The starting design was a nanobody (VHH) of 117 residues, modelled against pyridoxamine 5'-phosphate oxidase from Actinomycetes. All structures and binding effects described here were computed, not measured.

Target sequence: MFTDTDRALLDRPLHGLLTIPPGPQRLPAPRPVWFERTADDEIQLFSMADALKVRRLEAEPLASFVVITPGGEPEGWVSIEADVTLPEDGATDLALRLAERYWEDLTPERRDRIEDYSVEENLRRIVLHPRRVTRGPA

Starting design: QLQLVESGGGLVQAGGSMRLSCAASGSIINLFMGWHRQAPGKQRELVAAILGGSTRYDDSVKGRFTISRDNTKNTVYLQMNSLKVEDTAVYYCARIVVGESYAIAYWGQGTQVTVSS

Backbone model:
Amino acid sequence: MFTDTDRALLDRPLHGLLTIPPGPQRLPAPRPVWFERTADDEIQLFSMADALKVRRLEAEPLASFVVITPGGEPEGWVSIEADVTLPEDGATDLALRLAERYWEDLTPERRDRIEDYSVEENLRRIVLHPRRVTRGPA
Amino acid sequence: QLQLVESGGGLVQAGGSMRLSCAASGSIINLFMGWHRQAPGKQRELVAAILGGSTRYDDSVKGRFTISRDNTKNTVYLQMNSLKVEDTAVYYCARIVVGESYAIAYWGQGTQVTVSS
């Protein structure tokens, strides 16, 4: 379902834009996340286990996901519609792998974005299983 | 804000060993902790990280360095063996806060490690 060009883009340490089904009277809201592609062409990421997004995905296990080339590069993007699973293991090791993968992008946090609480101690792994992939430019 | 104080650095001959300590001012249970280093004129780079029971290392130090923690003493350690001249740097302890799309490091003051040939 992914082409080799898709995998090359997804294997770069870029942010993915994750959108989950919204709650009642809410709009779907894309959020940037760290992620990795597995050998089986799944997309995995983590969140706090008690986050609202985890509860929403338990109820409605669907997501969309987009990666786009950075500004200053030729246009390129991959857009994914996915089914979601929420394994209860592997989140701590995934968090360490993602910290390593995005390691060289550790920039000083802006003061107005510093949080006193972290997602380090109670994490949930989120796995996207692509069912439809589109890409560009056409 | 968690305060971090590194100690244990100094001068060591190549092939030698040294253990660095990082004393935290509060609990480090379930915190993402790491060691970074900065050689003169170079960017600070991550050496080792620990979260829960999981550890990861930069390829340049795998098999030579070991990160560990003692939660009862609120202390993180870096055991450095088979030291090389290229390991010379200021070593910083860090608390790393990992969000879903970012990370922040809160640094100690650093401790100098000098490896002589």

Residues are numbered sequentially along each chain, without an antibody scheme. The binder's CDR1 and CDR2 lay against a target helix, with binder F32, L51 and R56 gathered around target L96. In CDR3, binder V98 rested on target W34 and F46, while binder E100 and S101 made backbone hydrogen bonds to that same tryptophan. Each trial was compared with the reference, the best design up to that point.

## Trial 1: S101G

Binder S101 lay against target P32 and V33, and its backbone hydrogen-bonded to target H15 and W34. Against the target, S101G made for a worse predicted binder. The variant could not be placed reliably. Glycine frees the backbone, which may have been costly with the rest of this loop unchanged.

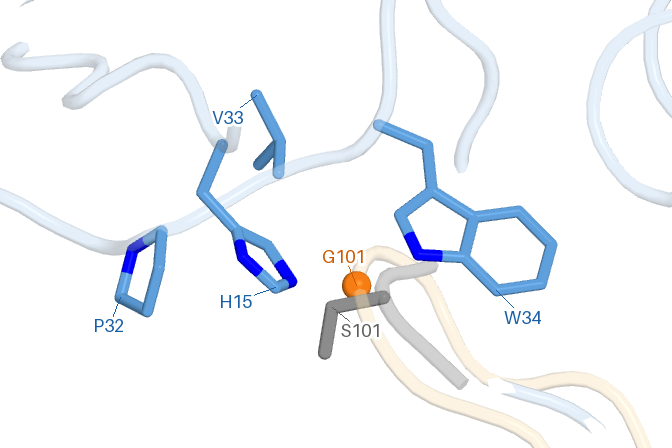
S101G beside target H15, P32, V33 and W34, with the old side chain gray, the new one orange and target residues blue. These views use one predicted model apiece and draw its polar contacts as dashes; the discussion ignores those that don't recur across predictions.

## Trial 2: T55K

Binder T55, in CDR2, only grazed target L96. The modelled interaction between the target and the T55K variant was essentially unaffected. Lysine grazed the same leucine, and binder R56 now lay near the like charge of target R97. Position 55 was probably too peripheral for the longer side chain to matter.

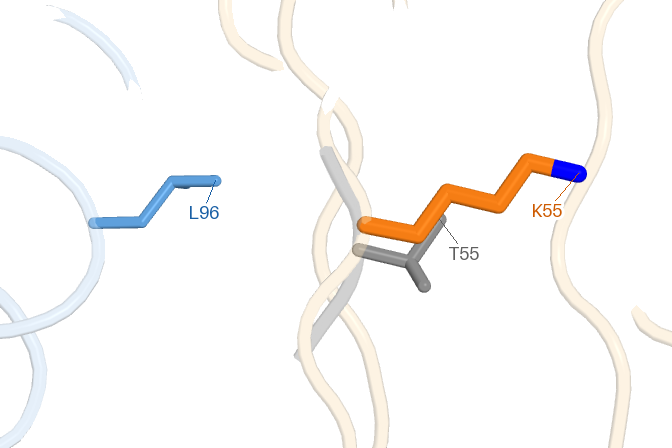
T55K beside target L96.

## Trial 3: S101D/Y102F

This pair altered binder S101, next to target P32 and V33, and binder Y102, which brushed target W34. On the prediction, I'd call S101D/Y102F a loser for binding the target. No dependable pose emerged. A charge beside nonpolar residues may have been unfavorable, but neither change was tested alone.

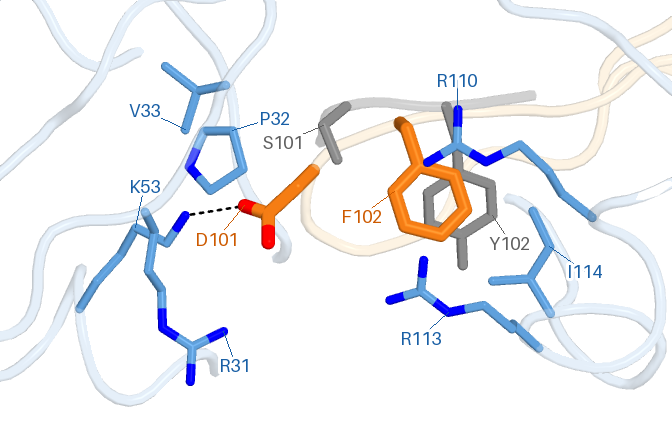
S101D/Y102F with target residues including P32, V33, K53 and R110.

## Trial 4: V98N/E100Y

Binder V98 touched target W34 and F46. Binder E100 hydrogen-bonded to target W34 and S47 and formed a salt bridge with target K53. V98N/E100Y made for a far worse predicted binder. Its placement was uncertain. Polar asparagine plausibly suited the aromatic patch poorly, although the bulky tyrosine could also have contributed.

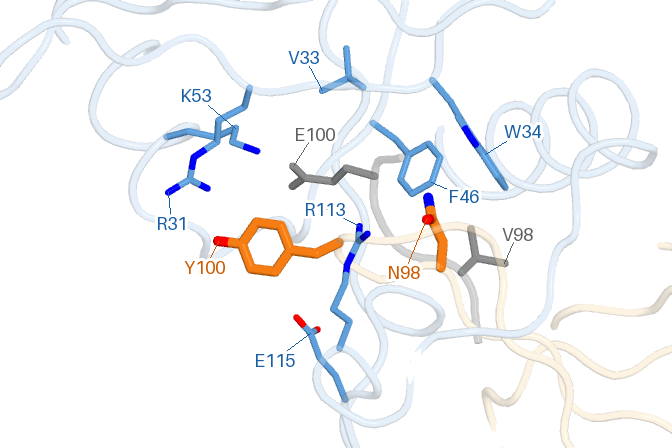
V98N/E100Y laid onto the earlier design's pose, with target residues including W34, F46 and K53.

## Trial 5: S101A

This change removed the hydroxyl from binder S101, beside target P32 and V33. The computed interaction of the S101A variant with the target stayed about the same. Alanine preserved that packing and the backbone hydrogen bonds to target H15 and W34, suggesting that the hydroxyl had added little.

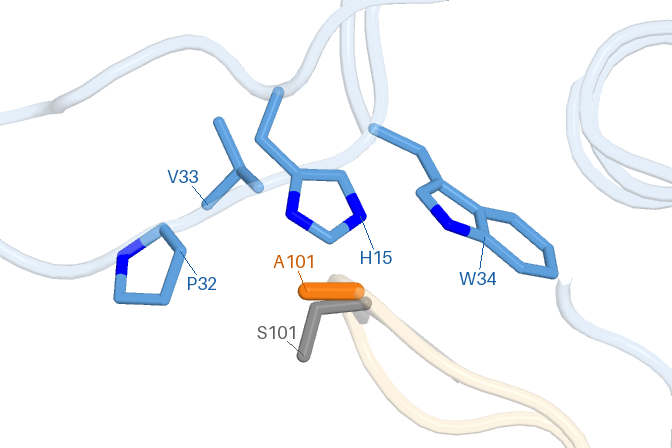
S101A beside target H15, P32, V33 and W34.

## Trial 6: E100G

The side chain of binder E100 reached target S47 and K53, while its backbone paired with target W34. I'd call E100G neutral for predicted binding. The side-chain contacts vanished, but the backbone bond survived. Binder S101 also traded its bond to target H15 and its packing against target P32 for a hydrogen bond to that proline's backbone. The salt bridge was apparently dispensable, as is common when water competes for the charges.

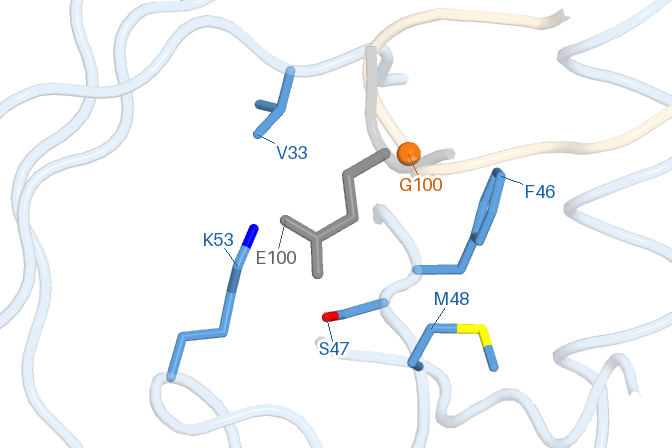
E100G with target V33, F46, S47, M48 and K53.

## Trial 7: Y102N

Binder Y102 made only glancing contact with target W34. Y102N made for an essentially unchanged binder in the prediction. Asparagine skimmed the same residue, and binder V97 gained contact with target Y117. The ring seemed to contribute little in this pose. The starting design was still the reference.

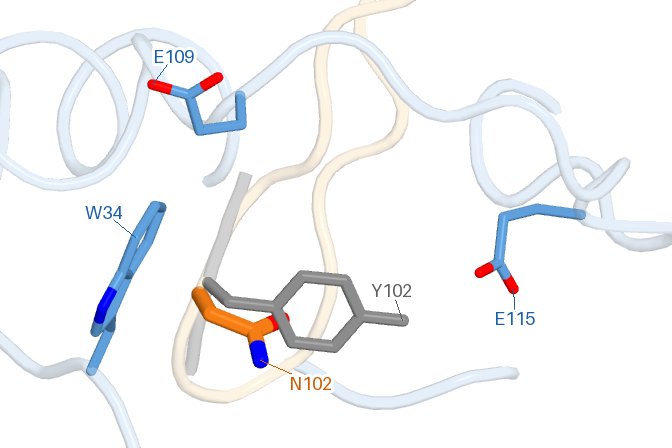
Y102N with target W34, E109 and E115.

## Trial 8: V98I

Binder V98, seated on target W34 and F46, was lengthened by one carbon. The predicted interaction between the target and the V98I variant benefited greatly. Isoleucine kept both aromatic contacts and also reached target A95, probably filling hydrophobic space that valine had left empty. V98I was carried forward as the reference.

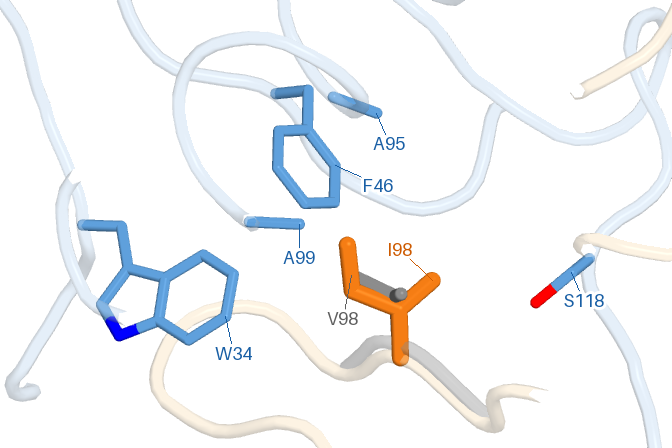
V98I with target W34, F46, A95, A99 and S118.

## Trial 9: S101G/I104Y

In the new reference, binder S101 still met target P32 and V33, and binder I104 leaned on target R111 and I114. I'd call S101G/I104Y a heavy loser for predicted binding. Glycine retained the backbone hydrogen bonds but lost the packing, and tyrosine met target R110 in place of isoleucine's partners. Both losses may have counted.

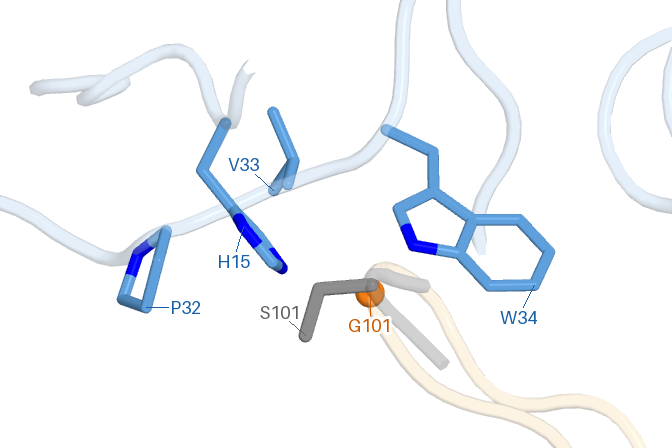
The S101G change beside target H15, P32, V33 and W34.

## Trial 10: L51I/T55N

Binder L51 lay across target T92 and L96, while binder T55 just reached that leucine. Against the target, L51I/T55N made for a far worse modelled binder. Isoleucine kept only target L96, and asparagine had no lasting partner. The pose shifted, creating some contacts but separating binder F32, H36 and S54 from target L96, W103 and D93, respectively. Isoleucine branches closer to the backbone and may have fitted the helix poorly, though its effect was not isolated.

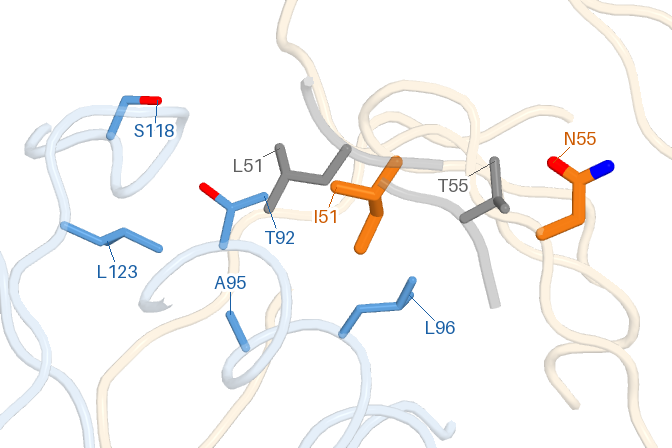
L51I/T55N with target residues including T92, A95 and L96.

## Trial 11: I29S/S101G

Binder I29, in CDR1, had no consistent target contact, whereas binder S101 adjoined target P32 and V33. The computed interaction between the target and the I29S/S101G variant suffered. The new serine found no partner, and glycine again kept the backbone bonds without the packing. That loss may explain the result, but an indirect effect on CDR1 remained possible.

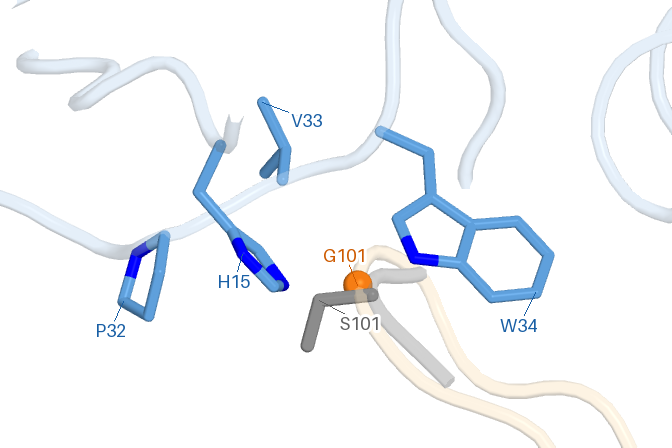
The S101G change with target H15, P32, V33 and W34.

## Trial 12: R56W/R95Q

Binder R56 ran along target L96, R97 and E100, forming a salt bridge with the last. Binder R95 paired with target D116. Going by the prediction, I'd call R56W/R95Q a loser by a wide margin. Tryptophan still touched target L96 and E100, but both salt bridges disappeared, the pose moved, and binder L51 left target L96. Removing two positive charges from an acidic surface was the likely cost, although their shares could not be separated.

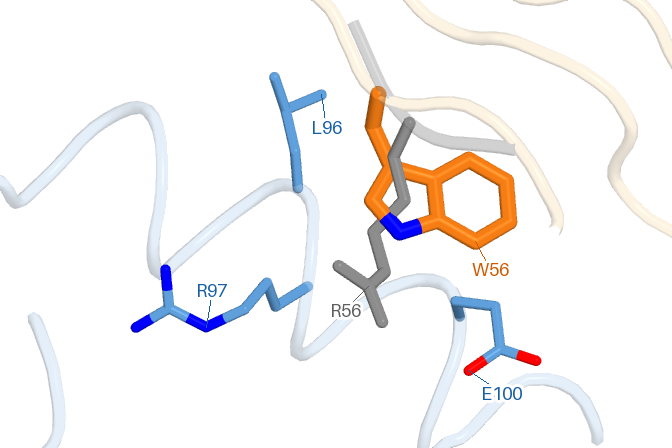
The R56W change beside target L96, R97 and E100.

## Trial 13: A103G

Binder A103 nestled against target W34 and W103. A103G made for a worse predicted binder, leaving V98I as the reference. Glycine made only faint contact with target W34, D105, L106 and T107. With serine still at binder position 101, nothing appeared to compensate for the missing methyl group.

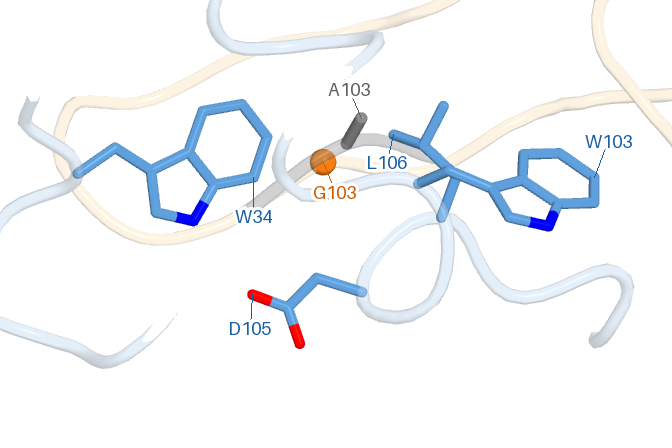
A103G with target W34, W103, D105 and L106.

## Trial 14: S101G/A103G

This trial removed the side chains of binder S101, against target P32 and V33, and binder A103, against target W34 and W103. The predicted interaction between the target and the S101G/A103G variant benefited, and both changes joined V98I in the reference.

The pose shifted. Binder G101 now paired backbone to backbone with target W34, while binder E100 lost its hydrogen bonds to target W34 and S47, and binder G103 touched the target only lightly. Binder H36 left target W103, but binder N30 gained contact with target E120, and binder F32 with target A95 and E121. Each glycine had been unfavorable alone, S101G in the starting design and A103G alongside V98I. Together they may have let the loop adopt a shape that neither allowed singly.

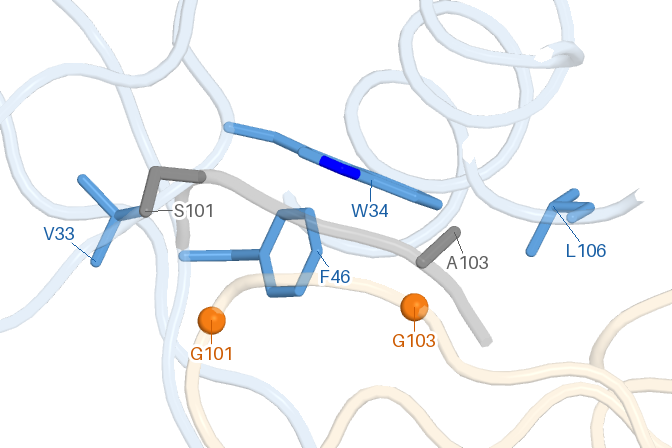
S101G/A103G with target V33, W34, F46 and L106, the old binder laid onto the new pose.

## Trial 15: I29S/G101A

Binder I29 now brushed target E120, and binder G101 held the backbone of target W34. I'd call I29S/G101A a severe loser for computed binding. Serine made no stable contact. Alanine restored packing with target P32 and V33, and binder E100 regained its earlier hydrogen bonds, but binder F32 lost target A95 and E121 as the pose moved. A side chain at binder position 101 probably favored the older arrangement, which suited binder G103 poorly, though I29S may have contributed.

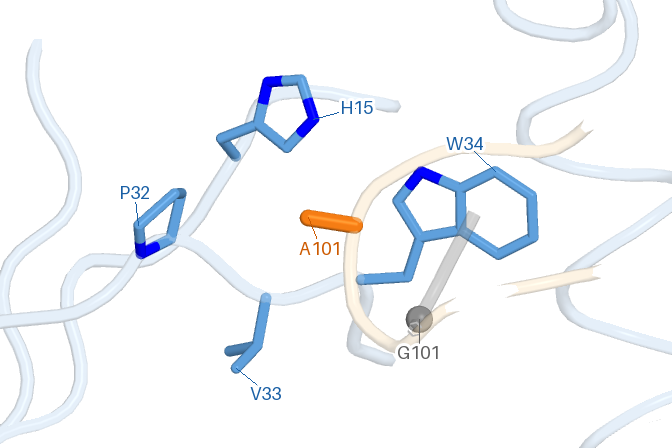
G101A with target H15, P32, V33 and W34, the old binder laid onto the new pose.

## Trial 16: I50V/V97L

Binder I50 lay at the edge of target L96, and binder V97 rested on target Y117. I50V/V97L made for a far worse predicted binder and was not kept. Both contacts persisted, leucine additionally reached target I114, and binder W107 met target P108. These contacts did not explain the decline.

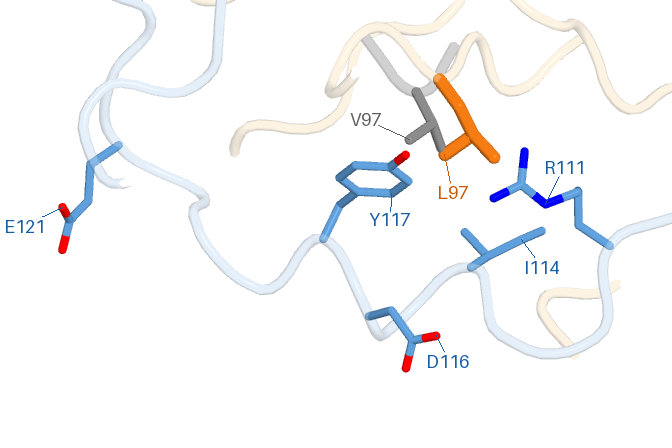
The V97L change with target R111, I114, D116, Y117 and E121.

## The final design and the target's preferences

The best design was V98I/S101G/A103G, from trial 14. It was predicted to bind far better than the starting design, with moderate confidence in the modelled interface.

Final design: QLQLVESGGGLVQAGGSMRLSCAASGSIINLFMGWHRQAPGKQRELVAAILGGSTRYDDSVKGRFTISRDNTKNTVYLQMNSLKVEDTAVYYCARIVIGEGYGIAYWGQGTQVTVSS

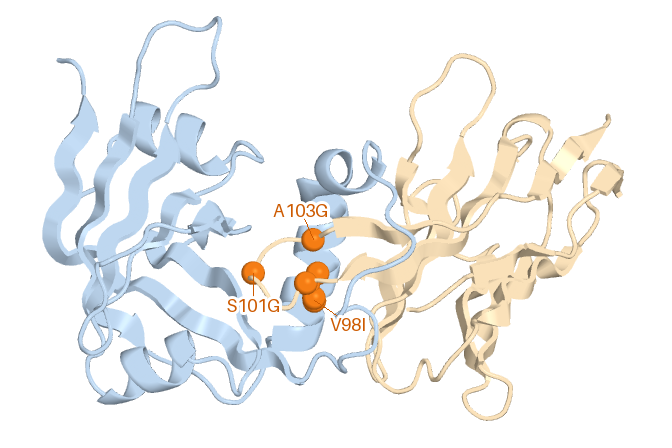
The final complex, with the target pale blue, the binder pale orange and the side chains that differ from the start as orange spheres.

The predictions favored a hydrophobic side chain at binder position 98, where isoleucine gave the only gain from a single change and finally lay against target F46, E121 and L123. They also favored glycines at binder positions 101 and 103 as a pair, with a backbone hydrogen bond to target W34. The side chains of binder E100 and Y102 were replaceable in the starting pose but were not retested in the final one.

Along the target helix, the favored design kept nonpolar binder F32 and L51 around target L96. It also offered positive charges to acidic partners, binder R56 to target E100 and binder R95 to target E121. Support for these positions came from contacts and combined changes, and binder F32 was never varied.

The predictions argued against introducing either CDR3 glycine without the other, or removing both arginines. They also disfavored the combinations that put a polar residue at binder position 98, a negative charge at 101, different branching at 51, or more bulk at 97 or 104.